# Mutating a minibinder against the LPS-assembly lipoprotein LptE

The starting design was a 72-residue helical minibinder that had no well-defined position on its target, the LPS-assembly lipoprotein LptE from Burkholderiales. All structures were predicted, and every effect described reflects a computed assessment of the interface, not a measurement.

Target sequence: MPGRRALMASLLAGAGLGACGFKLRGATELPFSRIALAGFAPHSPLAEELRRTLAHSAEVVASPAQAQVVLFALSDRRERSVVASTTAGQVRELTLRVRLEFKLATPGGRELIAPTELLLSRDMSYTETFALGKEYEEAQLMKAMQTDIVEQLMRRLAHVKGLAG

Starting binder sequence: MSELERLIIRFRELFFQMLAAEEKLEAAERNGDPDAEEIRVEYFRIEQEQMDVLDQIPAALERHRRAEEASQ

Each step applied one or two binder mutations to the incumbent, the best design up to that point.

## Step 1: R45D and D55N

This pair of mutations in the second helix underperformed the starting design in silico and was dropped. R45D reversed a positive charge and D55N neutralized a negative one. Neither design could be placed reliably on LptE, so no contacts were available to explain the difference.

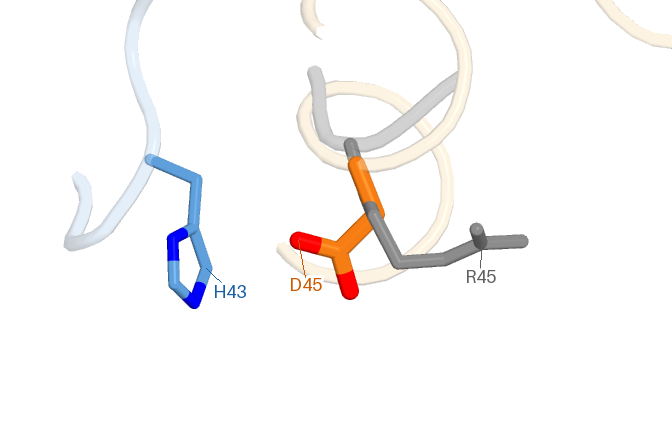
R45D beside target His43, with the old side chain in gray, the new one in orange and target residues in blue. Here and below, any dashes link polar atoms that lie close in one sampled model; the text goes by what most predictions agree on, which may be fewer bonds.

## Step 2: E47V

E47V outperformed the starting design in silico by a wide margin and became the incumbent. The binder now had a defined pose, in which Val47, on the second helix, packed against target Pro45 and Arg78. A proline ring and the hydrocarbon stem of an arginine offer a nonpolar surface, which probably suited valine better than a carboxylate that is costly to strip of water.

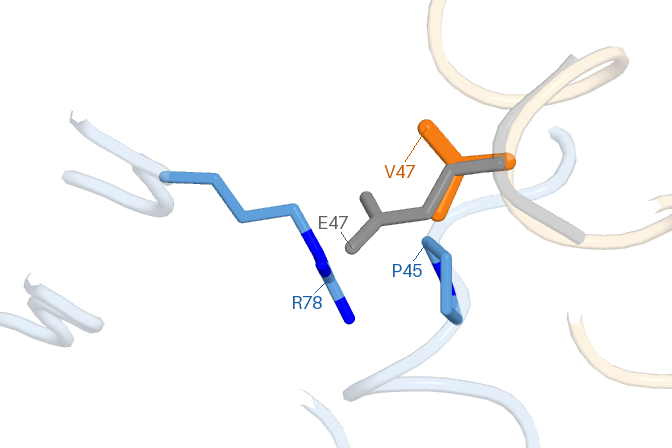
E47V with target Pro45 and Arg78.

## Step 3: F11W and V47A

With F11W and V47A, the design greatly underperformed in silico, and the incumbent stood. Binder Phe11, on the first helix, had rested on target Glu135, Tyr136 and Ala139, and Val47 on target Pro45 and Arg78. The variant had no reliable pose. Tryptophan may have crowded one patch, or alanine underfilled the other, but the effects could not be separated.

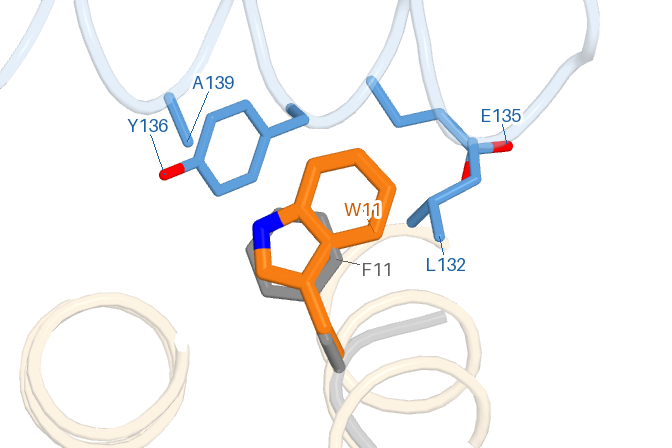
F11W laid onto the earlier design's pose, with target Leu132, Glu135, Tyr136 and Ala139.

## Step 4: Q48S

The Q48S variant outperformed the incumbent in silico and replaced it. On the second helix, Gln48 had packed against target Pro45, whereas Ser48 formed a hydrogen bond with target Glu48. A small polar side chain plausibly let the helix settle against this part of LptE while still offering a hydrogen-bonding group.

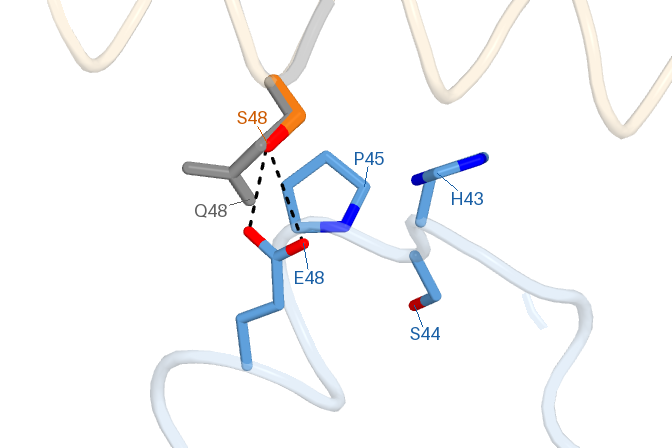
Q48S with target His43, Ser44, Pro45 and Glu48.

## Step 5: I8V

I8V underperformed in silico, so isoleucine was retained. Both side chains packed against target Leu132 from the first helix. Valine is one carbon shorter and may have buried less of the leucine, although the contact partner was unchanged.

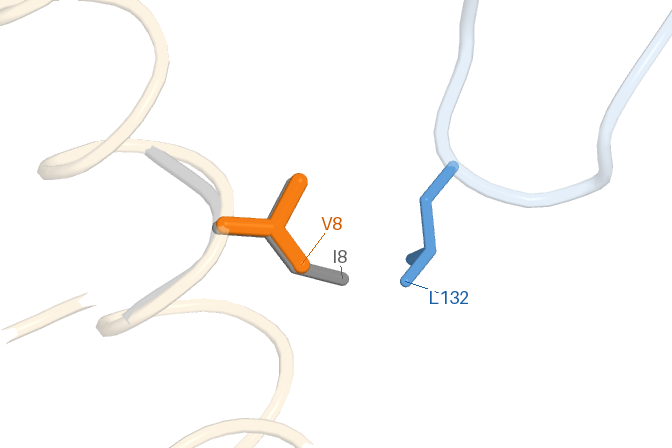
I8V with target Leu132.

## Step 6: R12N and F44N

Together, R12N and F44N underperformed heavily in silico and were rejected. Binder Arg12, on the first helix, had formed a salt bridge with target Glu135. Phe44, on the second, had covered target Ala41, His43, Ser44, Pro45 and Asp76.

The variant adopted a different pose, with Asn12 grazing target Ala15 and Asn44 hydrogen-bonded to the backbone of target Leu112. Asparagine offers neither a charge nor a broad aromatic face, so either loss could have dislodged the binder.

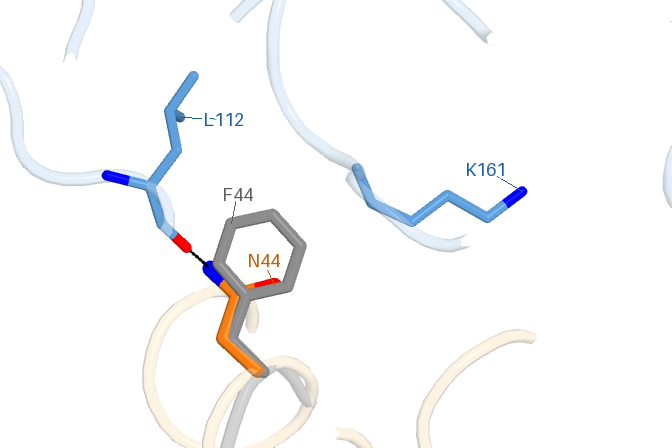
F44N with target Leu112 and Lys161, the old binder laid onto the new pose.

## Step 7: E37W

E37W performed on a par with the incumbent in silico and was not adopted. Glu37, on the second helix, had only brushed target Ala41, whereas the larger tryptophan packed against it. Binder Arg40 also gained a hydrogen bond to the backbone of target Asp76, but Met51 stopped packing on target Gln146. These changes may have offset one another.

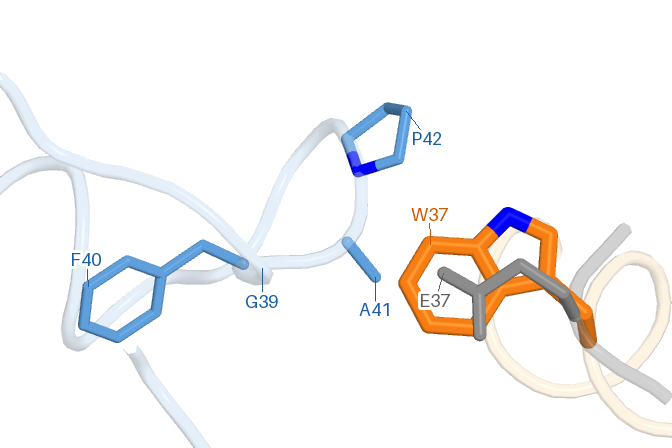
E37W with target Gly39, Phe40, Ala41 and Pro42.

## Step 8: E22M and R40N

Combining E22M with R40N made no appreciable difference in silico, leaving the incumbent in place. On the first helix, Glu22 had packed against target Arg80, and the flexible, nonpolar methionine reached Arg78 as well. On the second, Arg40 had lightly touched target Ala41 and Asp76, and asparagine brushed only Ala41. Binder Ser48 gained a hydrogen bond to the backbone of target His43, while Met51 lost its packing on target Gln146.

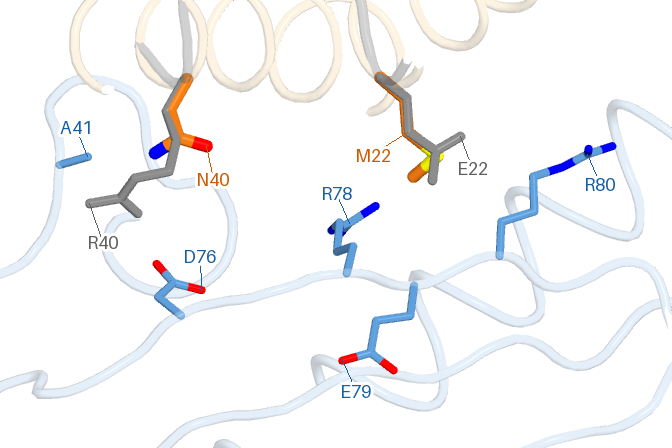
E22M and R40N with target Ala41, Asp76, Arg78, Glu79 and Arg80.

## Step 9: Y43R

Y43R underperformed the incumbent in silico and was discarded. Binder Tyr43, on the second helix, had packed against target Arg78, but its replacement made only glancing contact. An aromatic ring can lie flat against an arginine, and exchanging it for a like charge may have cost that packing.

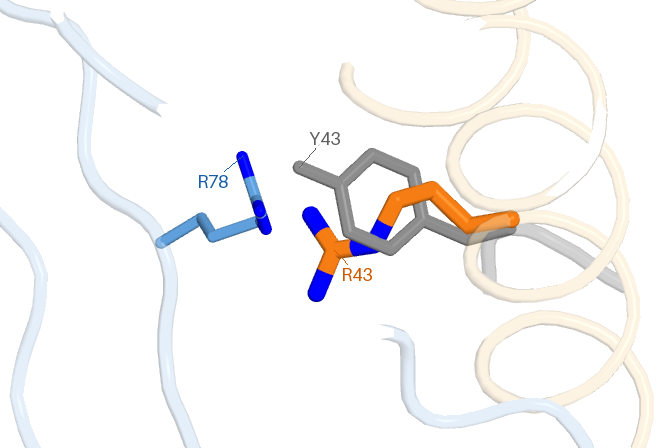
Y43R with target Arg78.

## Step 10: V41D and Q50H

The variant carrying V41D and Q50H outperformed the incumbent in silico, and both second-helix mutations were carried forward. Val41 had packed only against target Pro42. Asp41 lay along target Ala41, Pro42 and His43 and hydrogen-bonded to both the backbone and the side chain of His43, as a short carboxylate can at an exposed loop. His50, like the glutamine before it, scarcely reached target Ala139.

Elsewhere, binder Arg12 gained packing on target Leu132, and Glu22 lost its packing on target Arg80. Binder Ser48 exchanged its hydrogen bond to target Glu48 for one to the His43 backbone. Position 41 showed the more visible change, but neither mutation was tested alone.

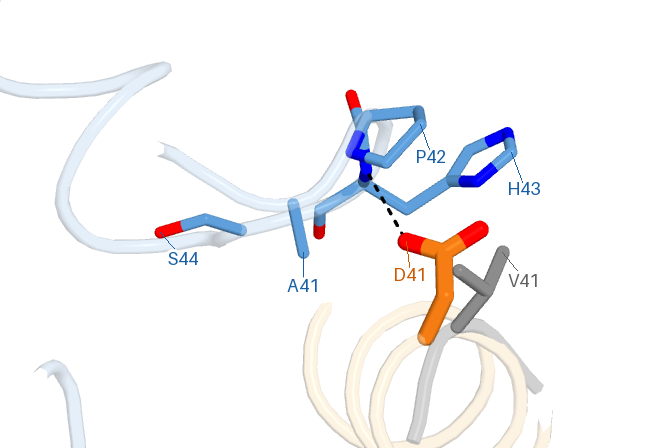
V41D with target Ala41, Pro42, His43 and Ser44.

## Step 11: Y43R

Applied to the new incumbent, Y43R matched it in silico and was not kept. Binder Tyr43 now only skimmed target Arg78, whereas arginine hydrogen-bonded to that residue's backbone. Binder Glu22 also regained its packing on target Arg80. The contrast with step 9 suggested that there was less tyrosine packing to lose in this background, and that the new contacts made up for it.

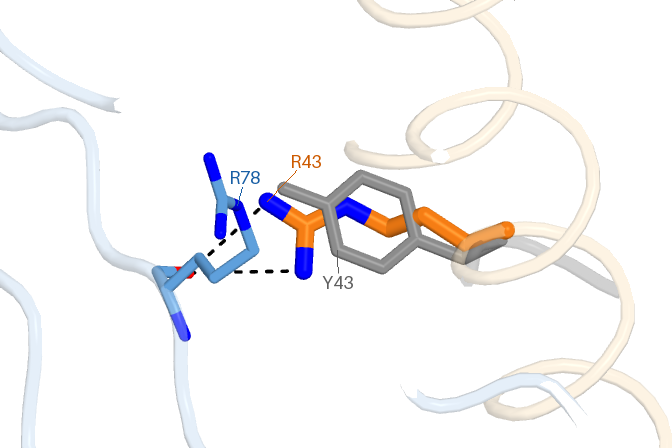
Y43R with target Arg78.

## Step 12: Y43I

A large underperformance in silico followed Y43I, and tyrosine stayed. Isoleucine made no persistent contact with LptE, giving up the light touch on target Arg78, and binder Asp41 ceased to pack on target Ala41. A short, β-branched side chain may have lacked the reach of tyrosine or arginine, although such modest contact changes did not fully explain the size of the effect.

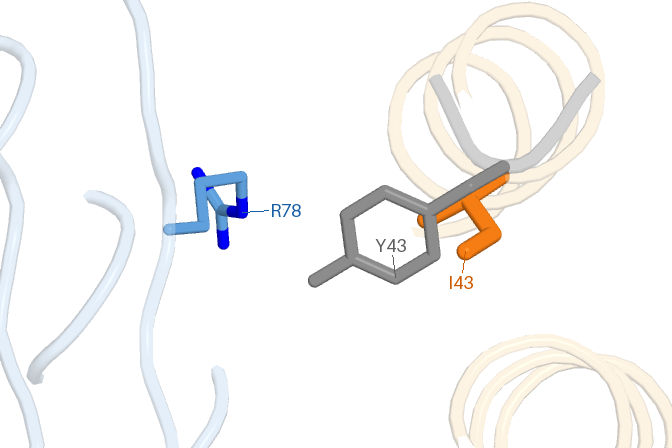
Y43I with target Arg78.

## Step 13: Y43L

Y43L also underperformed in silico, less severely than Y43I, and was rejected. Leucine likewise had no lasting contact with target Arg78 or any other part of LptE. It generally suits helices better than isoleucine does, which may account for the milder penalty. Hydrophobicity alone seemed insufficient at this position.

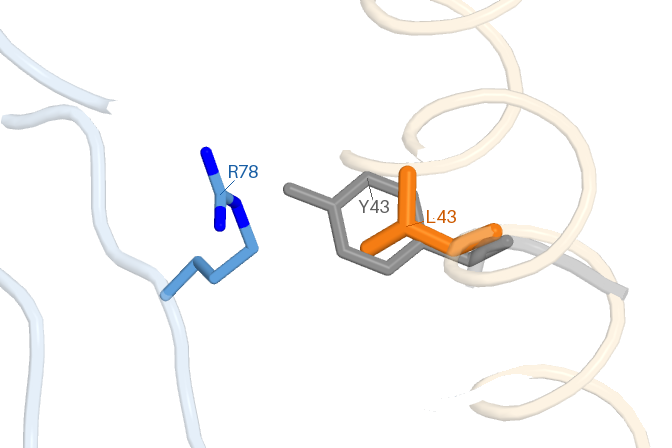
Y43L with target Arg78.

## Step 14: R45K

In silico, R45K was level with the incumbent, which was retained. Both side chains packed against target His43 from the second helix. Lysine preserves the positive charge and a long aliphatic stem, so the contact apparently did not depend on arginine's guanidinium group.

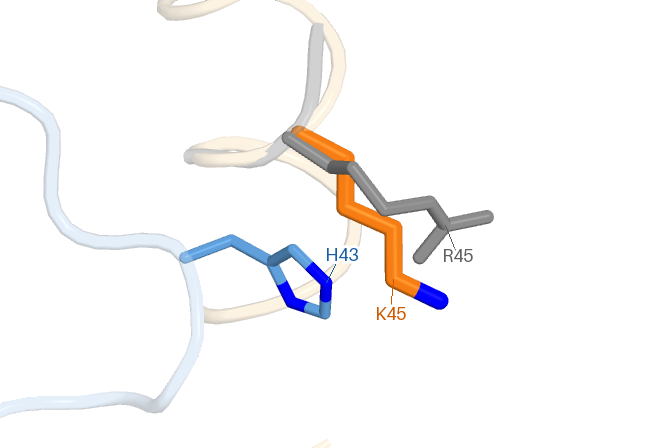
R45K with target His43.

## Step 15: R12S and D41L

R12S with D41L underperformed sharply in silico and was not carried forward. Serine was too short to maintain Arg12's packing on target Leu132, could not form the salt bridge with Glu135, and only grazed both. Leu41 packed on target Pro42 alone, without the aspartate's hydrogen bonds to His43. Binder Ser48 also lost its bond to the His43 backbone, while Phe16 gained packing on target Glu135. With contacts removed on both helices, neither mutation could be singled out.

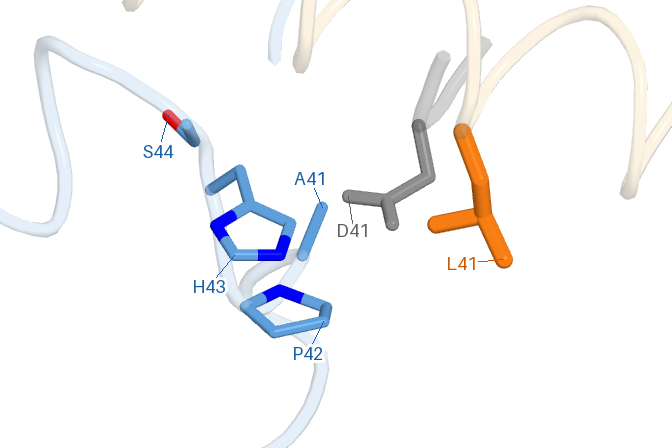
D41L with target Ala41, Pro42, His43 and Ser44.

## Step 16: M51T

The M51T variant underperformed in silico, so methionine remained. From the second helix, Met51 had made light contact with target Pro45, Arg78, Lys143 and Gln146, while threonine brushed only Lys143. Renewed packing of binder Glu22 on target Arg80 did not compensate. The long, flexible methionine may have loosely filled a space that threonine could not span.

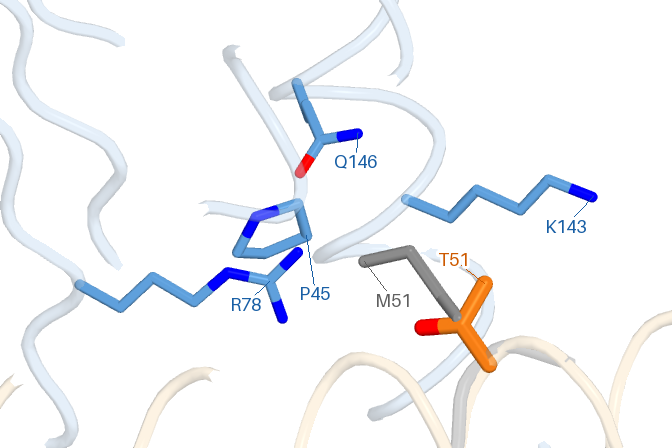
M51T with target Pro45, Arg78, Lys143 and Gln146.

## Step 17: D41A

D41A neither outperformed nor underperformed the incumbent in silico, and aspartate was kept. Alanine packed only on target Pro42 and lost the hydrogen bonds to His43, while binder Arg40 gained packing on target Ala41. Those bonds therefore appeared dispensable, which cautioned against crediting them with the gain in step 10. Small size may have mattered more, though valine and leucine were compared with aspartate only alongside other mutations.

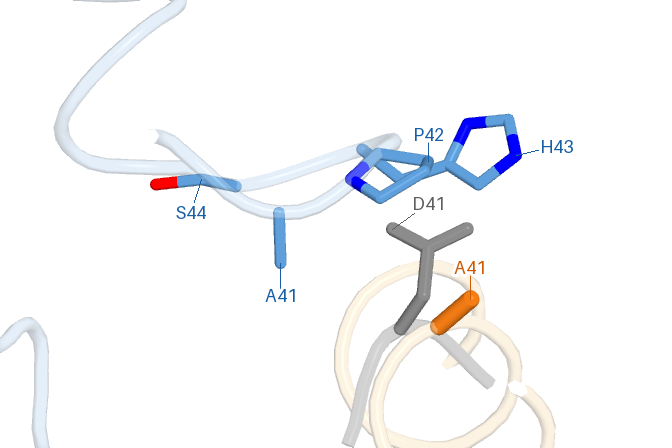
D41A with target Ala41, Pro42, His43 and Ser44.

## Step 18: S48N

S48N underperformed the incumbent in silico and was dropped. Asparagine kept serine's hydrogen bond to the backbone of target His43, and it added packing on target Pro45 and a hydrogen bond to target Glu48. The contacts thus did not explain the result. Since serine had also outperformed glutamine, the position may have had too little room for either amide.

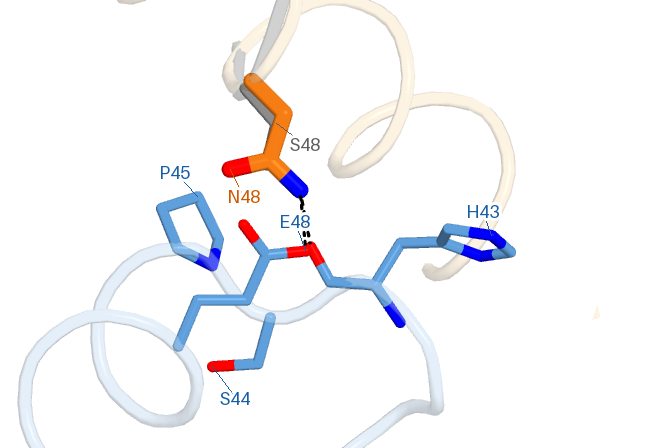
S48N with target His43, Ser44, Pro45 and Glu48.

## Step 19: R12D and R45A

The R12D and R45A combination underperformed in silico by a large margin, and the incumbent held. Binder Arg12 had packed on target Leu132 and paired with Glu135, and Arg45 had packed on target His43. The variant could no longer be positioned with confidence. Aspartate would be expected to repel Glu135, but alanine also removed the stem that lay against His43, so both may have contributed.

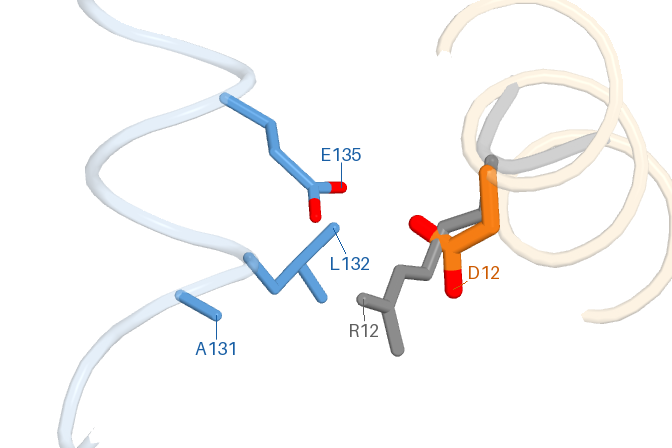
R12D laid onto the earlier design's pose, with target Ala131, Leu132 and Glu135.

## The final design

The best design overall came from step 10 and carried V41D, E47V, Q48S and Q50H. It far outperformed the starting design in silico, and its interface was predicted with confidence.

Final binder sequence: MSELERLIIRFRELFFQMLAAEEKLEAAERNGDPDAEEIRDEYFRIVSEHMDVLDQIPAALERHRRAEEASQ

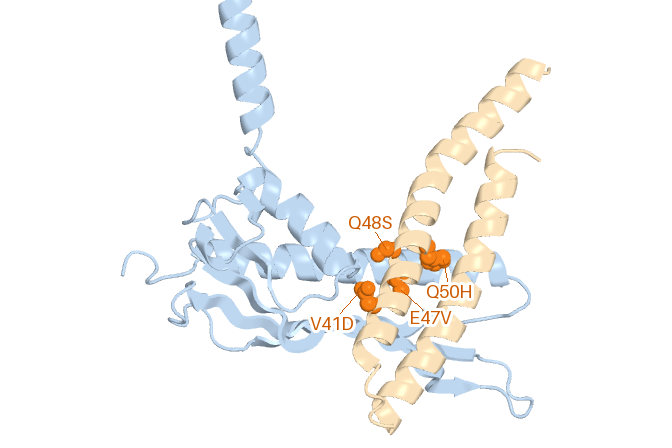
The final complex, with the target in pale blue, the binder in pale orange and side chains that differ from the start as orange spheres.

## What the predictions favor on LptE

The predictions favored nonpolar coverage of the target's Ala41–Ser44 loop, the adjoining Pro45, and the strand bearing Asp76 and Arg78. Binder Phe44 spanned this surface, and Val47, which gave the clearest gain of any single mutation, packed on Pro45 and Arg78. Around them, position 48 favored a small serine, 51 favored methionine over threonine, and 43 favored tyrosine or, depending on background, arginine. Position 41 accepted aspartate or alanine, and 45 accepted arginine or lysine.

On the target helix running from Ala131 to Gln146, the models favored hydrophobic packing flanked by complementary charges. Binder Ile8, Phe11, Phe15, Leu54 and Ile57 provided the packing, while Arg12 paired with target Glu135 and Asp55 with target Lys143. On the strand, binder Leu19 packed on target Arg80, and Glu29 paired with target Arg77, which also lay near the like charge of binder Arg40. Of these binder residues, only Ile8 was tested in isolation.

The predictions argued against glutamate at binder position 47, amides at 48, isoleucine or leucine at 43, and shorter side chains at 8 or 51. Every variant that replaced Phe11, Arg12 or Phe44 fared much worse, always with a second mutation present, so preserving them was the cautious choice. Extra contacts alone did not ensure stronger predicted binding.